# A helical minibinder against a TusE/DsrC/DsvC sulfur relay protein

Target, a TusE/DsrC/DsvC family sulfur relay protein from Gammaproteobacteria: MMTQTTSGKMQTNPYAIYNLAVCVDGREILTDQEGYIQDMDDWSEGFSKALAEREGLQLNEEHWEVIRYIRHYHEEHRVQAPVRDMIRHFSKAWGKERGNNRYLHEIFPKGGPQKQGNRLAGIRKTKGEH

Starting binder, 86 residues: SRREKYFEELEEIEDFLAEFAEFRREVKRGGESEESRERMESYIDNLEKYAEDLEEILRKADDKEVRRLARRFLKRLRRALRALRQ

Folding the sequences together gives this model.
Amino acid sequence: MMTQTTSGKMQTNPYAIYNLAVCVDGREILTDQEGYIQDMDDWSEGFSKALAEREGLQLNEEHWEVIRYIRHYHEEHRVQAPVRDMIRHFSKAWGKERGNNRYLHEIFPKGGPQKQGNRLAGIRKTKGEH
Amino acid sequence: SRREKYFEELEEIEDFLAEFAEFRREVKRGGESEESRERMESYIDNLEKYAEDLEEILRKADDKEVRRLARRFLKRLRRALRALRQ
């Protein structure tokens, strides 16, 4: 079932980021126009790879560590992982030189760990209110 | 201990404020771009969350030093957020 957005921009986006689906192994996985998954049970590593390819990002081990962190955090807390919690975790895992907001935005250049990271991790977009 | 956890959180916030100050100098030197605008949004969102954390510390902590640092950081943080809206 398609969840419709009323954005008038999805057909003219030069980057094609505003698709309503990501194709994974021949199946369409529904997203909103920004690429956020509609049903989190549809996520797979294939979803992350397909979406990353569309956004021009080559996934490496650091990306997967963040993706796994984000998914685990959501399983435990039922909310998106805050960037401050990511910084706390990755400063211990990678050291302060890489475990910081600057580096996380560097490896997730299209919206940072909060936007690009959550899209790749298949976490639903939060509404503007918490 | 609870006191130690508060100081760890305050240190994290201090590190973040230092990183933000460095980012602002970068933007001032290099000008605004789409990438720097997105990073600025992220810093603003996190500053707002840290403000909430500092307010919570002030509601719950009894330690005089913890409270003094929390008030100081909250004042710096609020000033930074206010300046960004101007």

The site is a basic surface crossed by two binder helices. Helix 1 carries a row of acidic side chains along the target's Arg88, Lys96, Asn101 and Arg102, and rests Phe16 on the target's Ile87. Helix 2 runs from the target's Gly111 and Lys115, past His105, to Val83 and Arg84.

All structures here are predicted, and every verdict on binding is computed from their interfaces rather than measured. Each step makes substitutions in the incumbent, the best binder so far, and is compared with it.

## Around the target's Arg84, Arg88 and Lys96

Computationally, the binder carrying Lys49Leu binds far more favorably than the starting design. Lys49, on helix 2, lies against the target's Arg84, one positive side chain beside another. Leucine keeps that contact and also reaches the target's Pro82, so it plausibly trades repulsion for nonpolar packing. Elsewhere, binder Glu38 gains a salt bridge to the target's Lys115, while binder Arg39 and Asn46 settle against the target's Arg102 and Arg84, respectively. This variant becomes the incumbent.

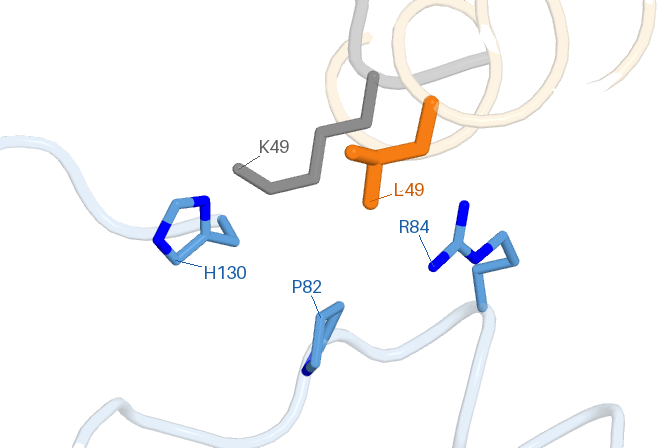
Lys49Leu beside the target's Pro82, Arg84 and His130, with the old side chain gray, the new one orange and target residues blue. Only one of the repeated predictions is pictured each time, with dashes for its possible hydrogen bonds; the text goes by what most predictions agree on, which may be fewer bonds.

The next step, Glu12Asp + Tyr43Trp, is flagged for a large predicted loss of affinity. In the incumbent, Glu12 on helix 1 lies along the target's Arg88 and pairs with its charge, while Tyr43 on helix 2 touches the target's Asn101. The variant cannot be placed reliably on the target, so there are no new contacts to read. Aspartate may be too short or tryptophan too bulky, but the two cannot be separated. Neither is kept.

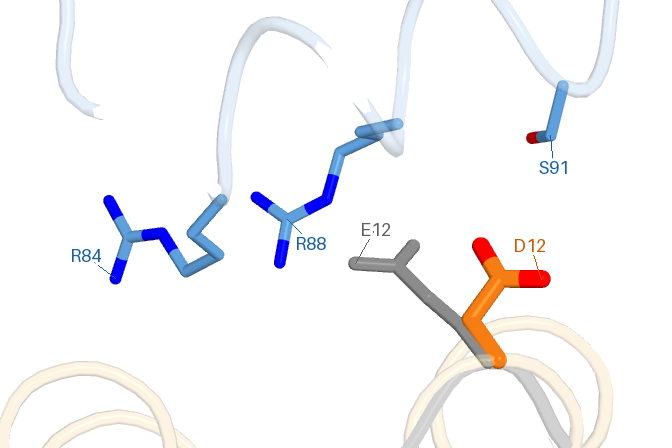
Glu12Asp, with the variant laid onto the earlier design's pose, near the target's Arg84, Arg88 and Ser91.

With Glu11Gln + Glu41Lys, the binder is predicted to be much weaker than the incumbent. Both glutamates form salt bridges, Glu11 with the target's Lys96 and Glu41 with its Lys115. Gln11 only grazes its former partner, and Lys41 puts a positive charge close to another. Binder Arg39 and Leu49 also slip off the target's Arg102 and Pro82. Poorer charge matching is a likely cause, though the share of each substitution is unknown. Both are dropped.

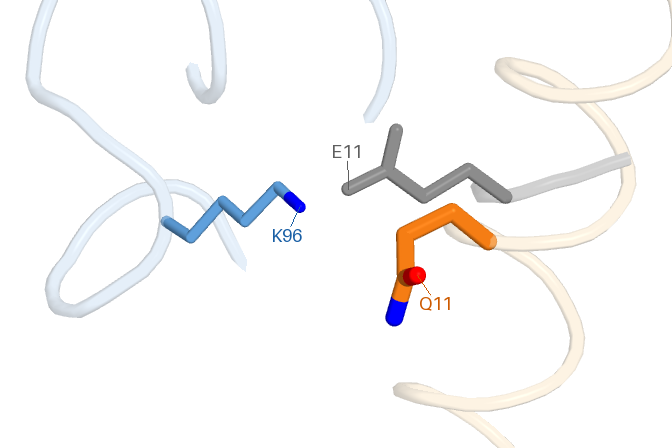
Glu11Gln near the target's Lys96.

## The middle of helix 2

In the calculations, Tyr43Phe + Asn46Thr binds far more favorably than the incumbent. Without the hydroxyl, residue 43 has only marginal contact with the target's Asn101. Thr46 still leans on the target's Arg84, but gives up asparagine's hydrogen bond to that backbone and its contact with the target's Val83.

These local losses do not explain the gain, but the wider interface shifts too. Binder Glu12 now reaches the target's Ile87, binder Phe16 meets the target's Asn101, and binder Glu19 exchanges its hydrogen bond to the Asn101 backbone for one to the side chain. Binder Arg39 leaves the target's Arg102, and binder Glu41 loses its bridge to the target's Lys115. Perhaps the smaller side chains let helix 1 seat better. The credit belongs to the pair, and both enter the new incumbent.

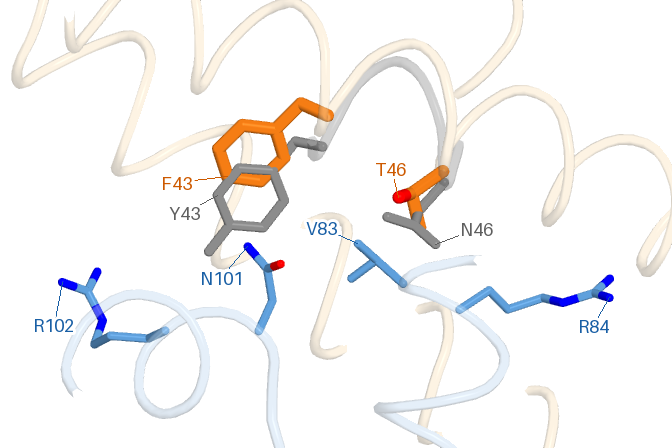
Asn46Thr and Tyr43Phe among the target's Val83, Arg84, Asn101 and Arg102.

## Facing the target's Arg102 and His105

Glu22Gly registers as probably neutral for predicted affinity. Glu22, on helix 1, forms a salt bridge with the target's Arg102, whereas glycine makes no lasting contact. The bridge seems to contribute little, as often happens when water competes for a charge pair. The incumbent stays.

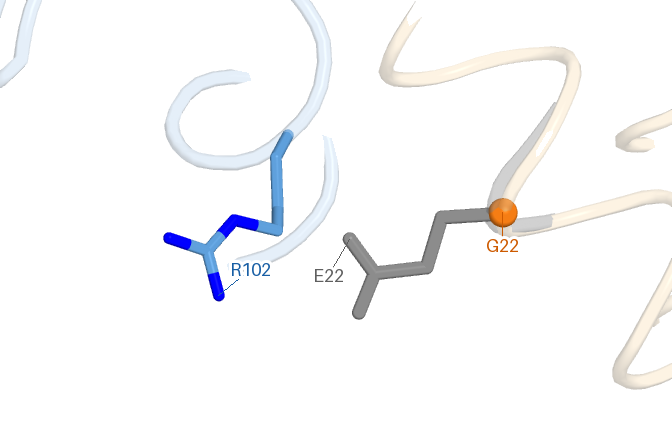
Glu22Gly near the target's Arg102.

The binder with Arg39Gln + Leu49Asp is modelled as weaker than the incumbent. Gln39 rests on the target's His105 just as arginine does. Asp49 stays against the target's Arg84 but loses Pro82, so an apparently complementary charge may be a poor exchange for nonpolar packing. The hydrogen bonds around the target's Asn101 also rearrange, and binder Glu12 and Phe16 lose their contacts with the target's Ile87 and Asn101, respectively. This step alone cannot assign the loss, and neither substitution is retained.

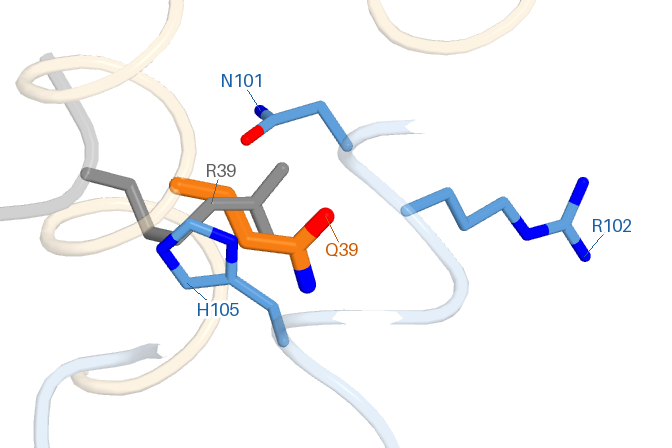
Arg39Gln with the target's Asn101, Arg102 and His105.

## Acidic side chains along both helices

Computationally, Asp15Asn binds comparably to the incumbent. Asp15 pairs with the target's Lys96 in the starting design, but by now hardly reaches it, and asparagine has no persistent partner. Little appears to depend on this charge. The incumbent is unchanged.

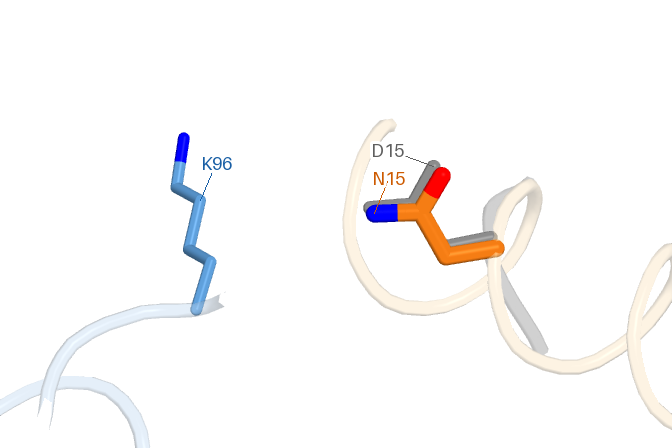
Asp15Asn near the target's Lys96.

For Glu9Gln + Glu22Arg, the prediction is no real change in affinity. Glu9, early in helix 1, loses its salt bridge to the target's Arg88, which glutamine merely brushes. Arg22 gives up the bridge to the target's Arg102 and finds no stable contact instead. As with glycine, position 22 seems permissive, and binder Glu12 may be partner enough for the target's Arg88. The pair is not adopted.

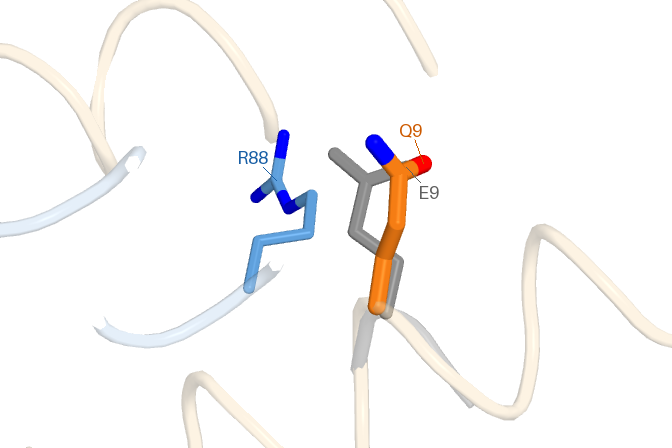
Glu9Gln near the target's Arg88.

The binder with Glu41Asp is a predicted match for the incumbent. Neither acid holds a consistent target contact here, so shortening the side chain presumably costs little. The bridge from binder Glu22 to the target's Arg102 also disappears, again without evident penalty. Glu41 remains.

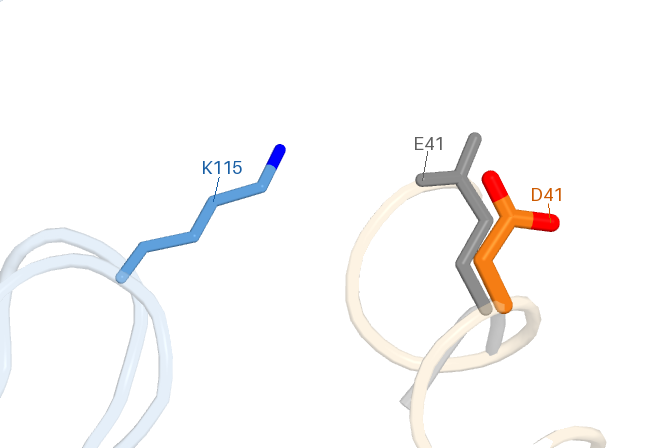
Glu41Asp near the target's Lys115.

## The target's Asn101–Arg102 and Pro82–Arg84 patches

In the models, Glu19Gln binds less favorably than the incumbent. Glu19, on helix 1, lies against the target's Asn101 and Arg102, hydrogen bonding to the side chain of the first and the backbone of the second. Glutamine keeps the Arg102 interactions but loses Asn101. Because the two side chains are almost the same shape, this points to the carboxylate, whose oxygens can both accept hydrogen bonds and whose charge suits the nearby arginine. Glu19 is retained.

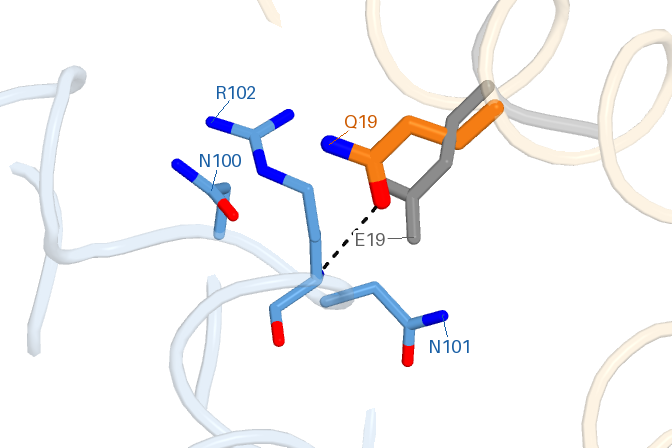
Glu19Gln with the target's Asn100, Asn101 and Arg102.

Glu11Ser + Leu49Ile comes up as likely neutral for computed affinity. Serine replaces the salt bridge to the target's Lys96 with a hydrogen bond, and isoleucine covers the target's Pro82 and Arg84 as leucine does. Binder Glu22 loses its bridge, and binder Asp53 no longer lies as snugly on the target's Arg84. Unless opposing effects cancel, position 11 can do without a charge and position 49 accepts either aliphatic isomer. The incumbent stands.

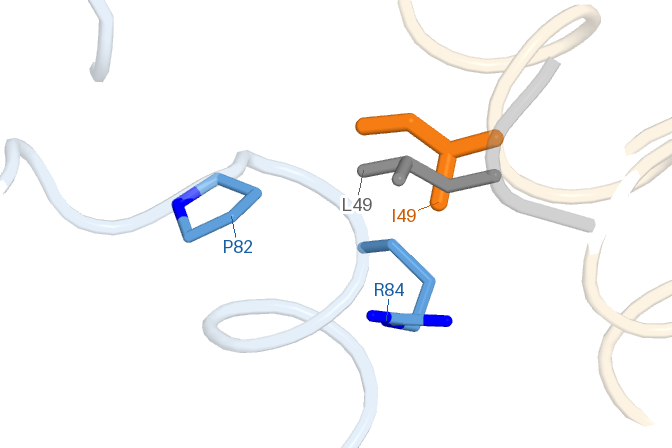
Leu49Ile beside the target's Pro82 and Arg84.

With Leu49Trp, the binder is expected to be weaker than the incumbent. Tryptophan touches the same target residues, Pro82 and Arg84, so the contacts do not account for the loss. A large, rigid ring may simply fit less well than leucine or isoleucine. Leu49 stays.

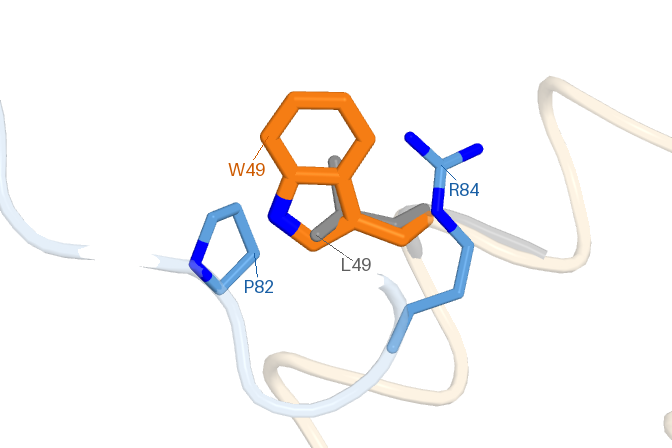
Leu49Trp beside the target's Pro82 and Arg84.

## Across the face from the target's Arg88 to Lys115

By calculation, Glu9Tyr + Glu19Val binds far less favorably than the incumbent, and no dependable arrangement of the complex emerges. The substitutions remove the acid that pairs with the target's Arg88 and the one that hydrogen bonds to its Asn101 and Arg102. Valine's side chain cannot make those hydrogen bonds. Since glutamine appears tolerated at position 9 but not at 19, Val19 is the likelier cause, although tyrosine's bulk could contribute. Neither is carried forward.

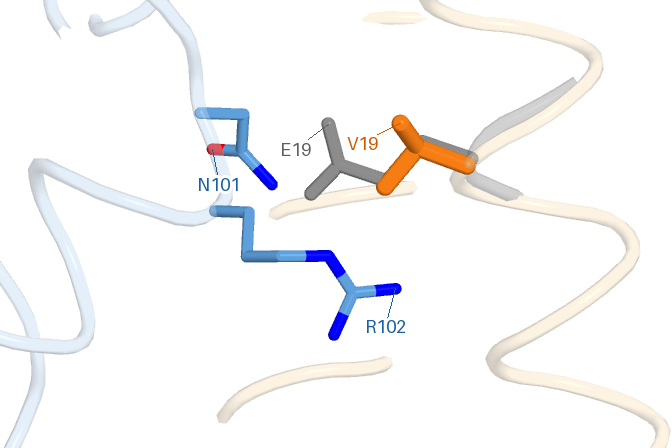
Glu19Val, with the variant laid onto the earlier design's pose, near the target's Asn101 and Arg102.

Arg39Gln on its own is flagged as making little difference to predicted affinity. Glutamine preserves the contact with the target's His105. Around it, binder Glu19 gains contacts with the target's Asn100 and the Asn101 backbone, and binder Glu41 regains its bridge to the target's Lys115. Binder Glu9, Glu12 and Phe16 lose contacts with the target's Arg88, Ile87 and Asn101, respectively. Arg39 stays, and the result suggests that Leu49Asp is responsible for the earlier pair's loss.

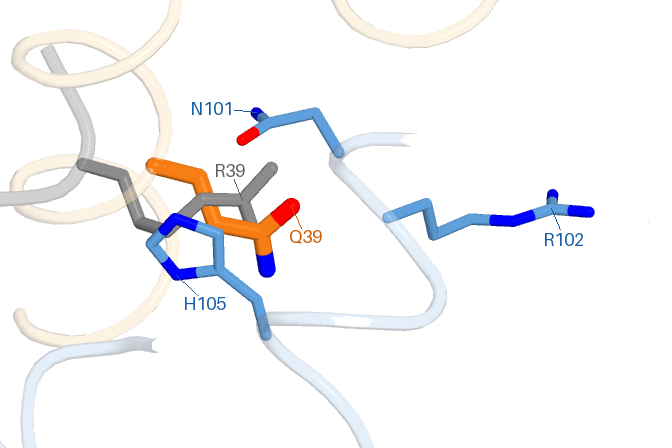
Arg39Gln alongside the target's Asn101, Arg102 and His105.

The binder with Glu19Pro + Glu41Arg is predicted to be much weaker than the incumbent, and its placement on the target is uncertain. Proline removes Glu19's hydrogen bonds to the target's Asn101 and Arg102 and tends to disrupt a helix. Glu41 has no regular contact to lose, but arginine could repel the target's Lys115, as the earlier lysine may have. Either or both could matter, and both are discarded.

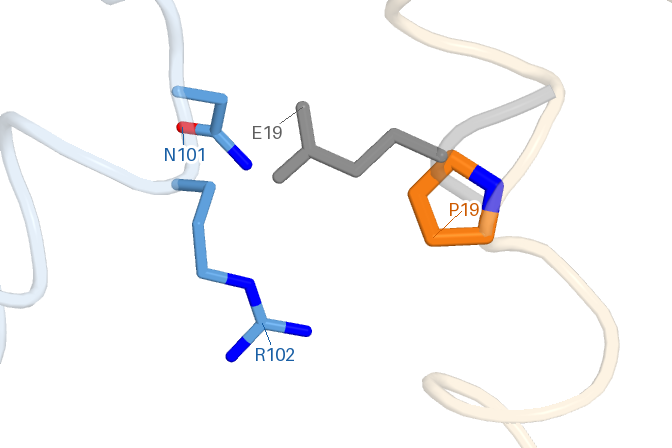
Glu19Pro near the target's Asn101 and Arg102.

Computationally, Glu19Leu + Ser42Met binds much less favorably than the incumbent, again without a trustworthy model of the complex. Leucine cannot supply Glu19's hydrogen bonds to the target's Asn101 and Arg102. Methionine replaces the small Ser42 on helix 2, which hydrogen bonds to the target's Gln114, and might crowd that spot. The result fits the other replacements of Glu19, so the separate cost of Met42 remains unknown. The incumbent holds.

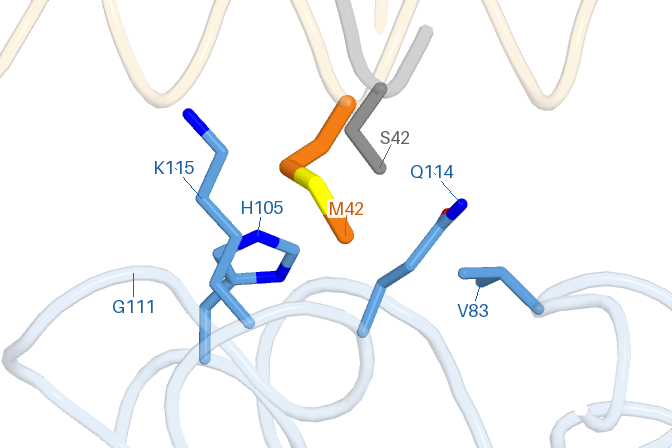
Ser42Met among the target's Val83, His105, Gly111, Gln114 and Lys115.

Glu38Gln is marked as probably leaving predicted affinity unchanged. The salt bridge from helix 2 to the target's Lys115 becomes a simple packing contact, and binder Glu22 again loses its bridge to the target's Arg102. A neutral polar residue seems adequate here, but offers no advantage, so Glu38 is kept.

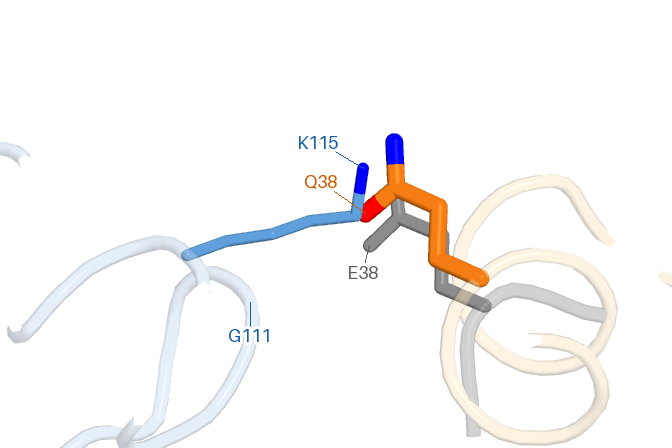
Glu38Gln near the target's Gly111 and Lys115.

## What the target asks of a binder

The best design carries Tyr43Phe + Asn46Thr + Lys49Leu. It is predicted to bind far better than the starting design, with a confidently modelled interface.

Final binder: SRREKYFEELEEIEDFLAEFAEFRREVKRGGESEESRERMESFIDTLELYAEDLEEILRKADDKEVRRLARRFLKRLRRALRALRQ

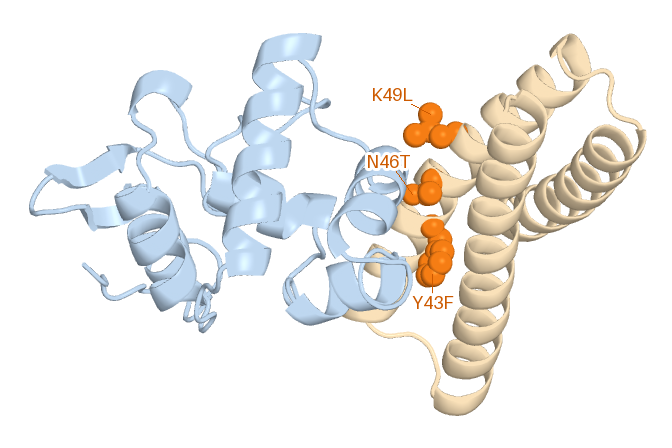
The whole final complex, with the target pale blue, the binder pale orange and the side chains that differ from the start as orange spheres.

The predictions favor a medium-sized aliphatic side chain at binder position 49, leucine or isoleucine, against the target's Pro82 and Arg84. They favor glutamate at 19, hydrogen bonded to the target's Asn101 and Arg102, where even glutamine falls short. They also favor Phe43 with Thr46, a benefit established only for the pair.

Binder Tyr50 and Asp53 help enclose the target's Arg84, Glu12 and Phe16 cover its Ile87, Glu12 and Asp53 pair with its Arg88, and Ser42 reaches its Gln114. These are sensible contacts to preserve, though none is tested alone. Charges at binder positions 9, 11, 15, 22, 38 and 39 look less essential, at least when removed one or two at a time.

The models argue against lysine, tryptophan and probably aspartate at 49, and against giving up the carboxylate at 19. With less certainty, because these come only in pairs, they discourage a positive charge at 41 near the target's Lys115 and added bulk at 42 or 43.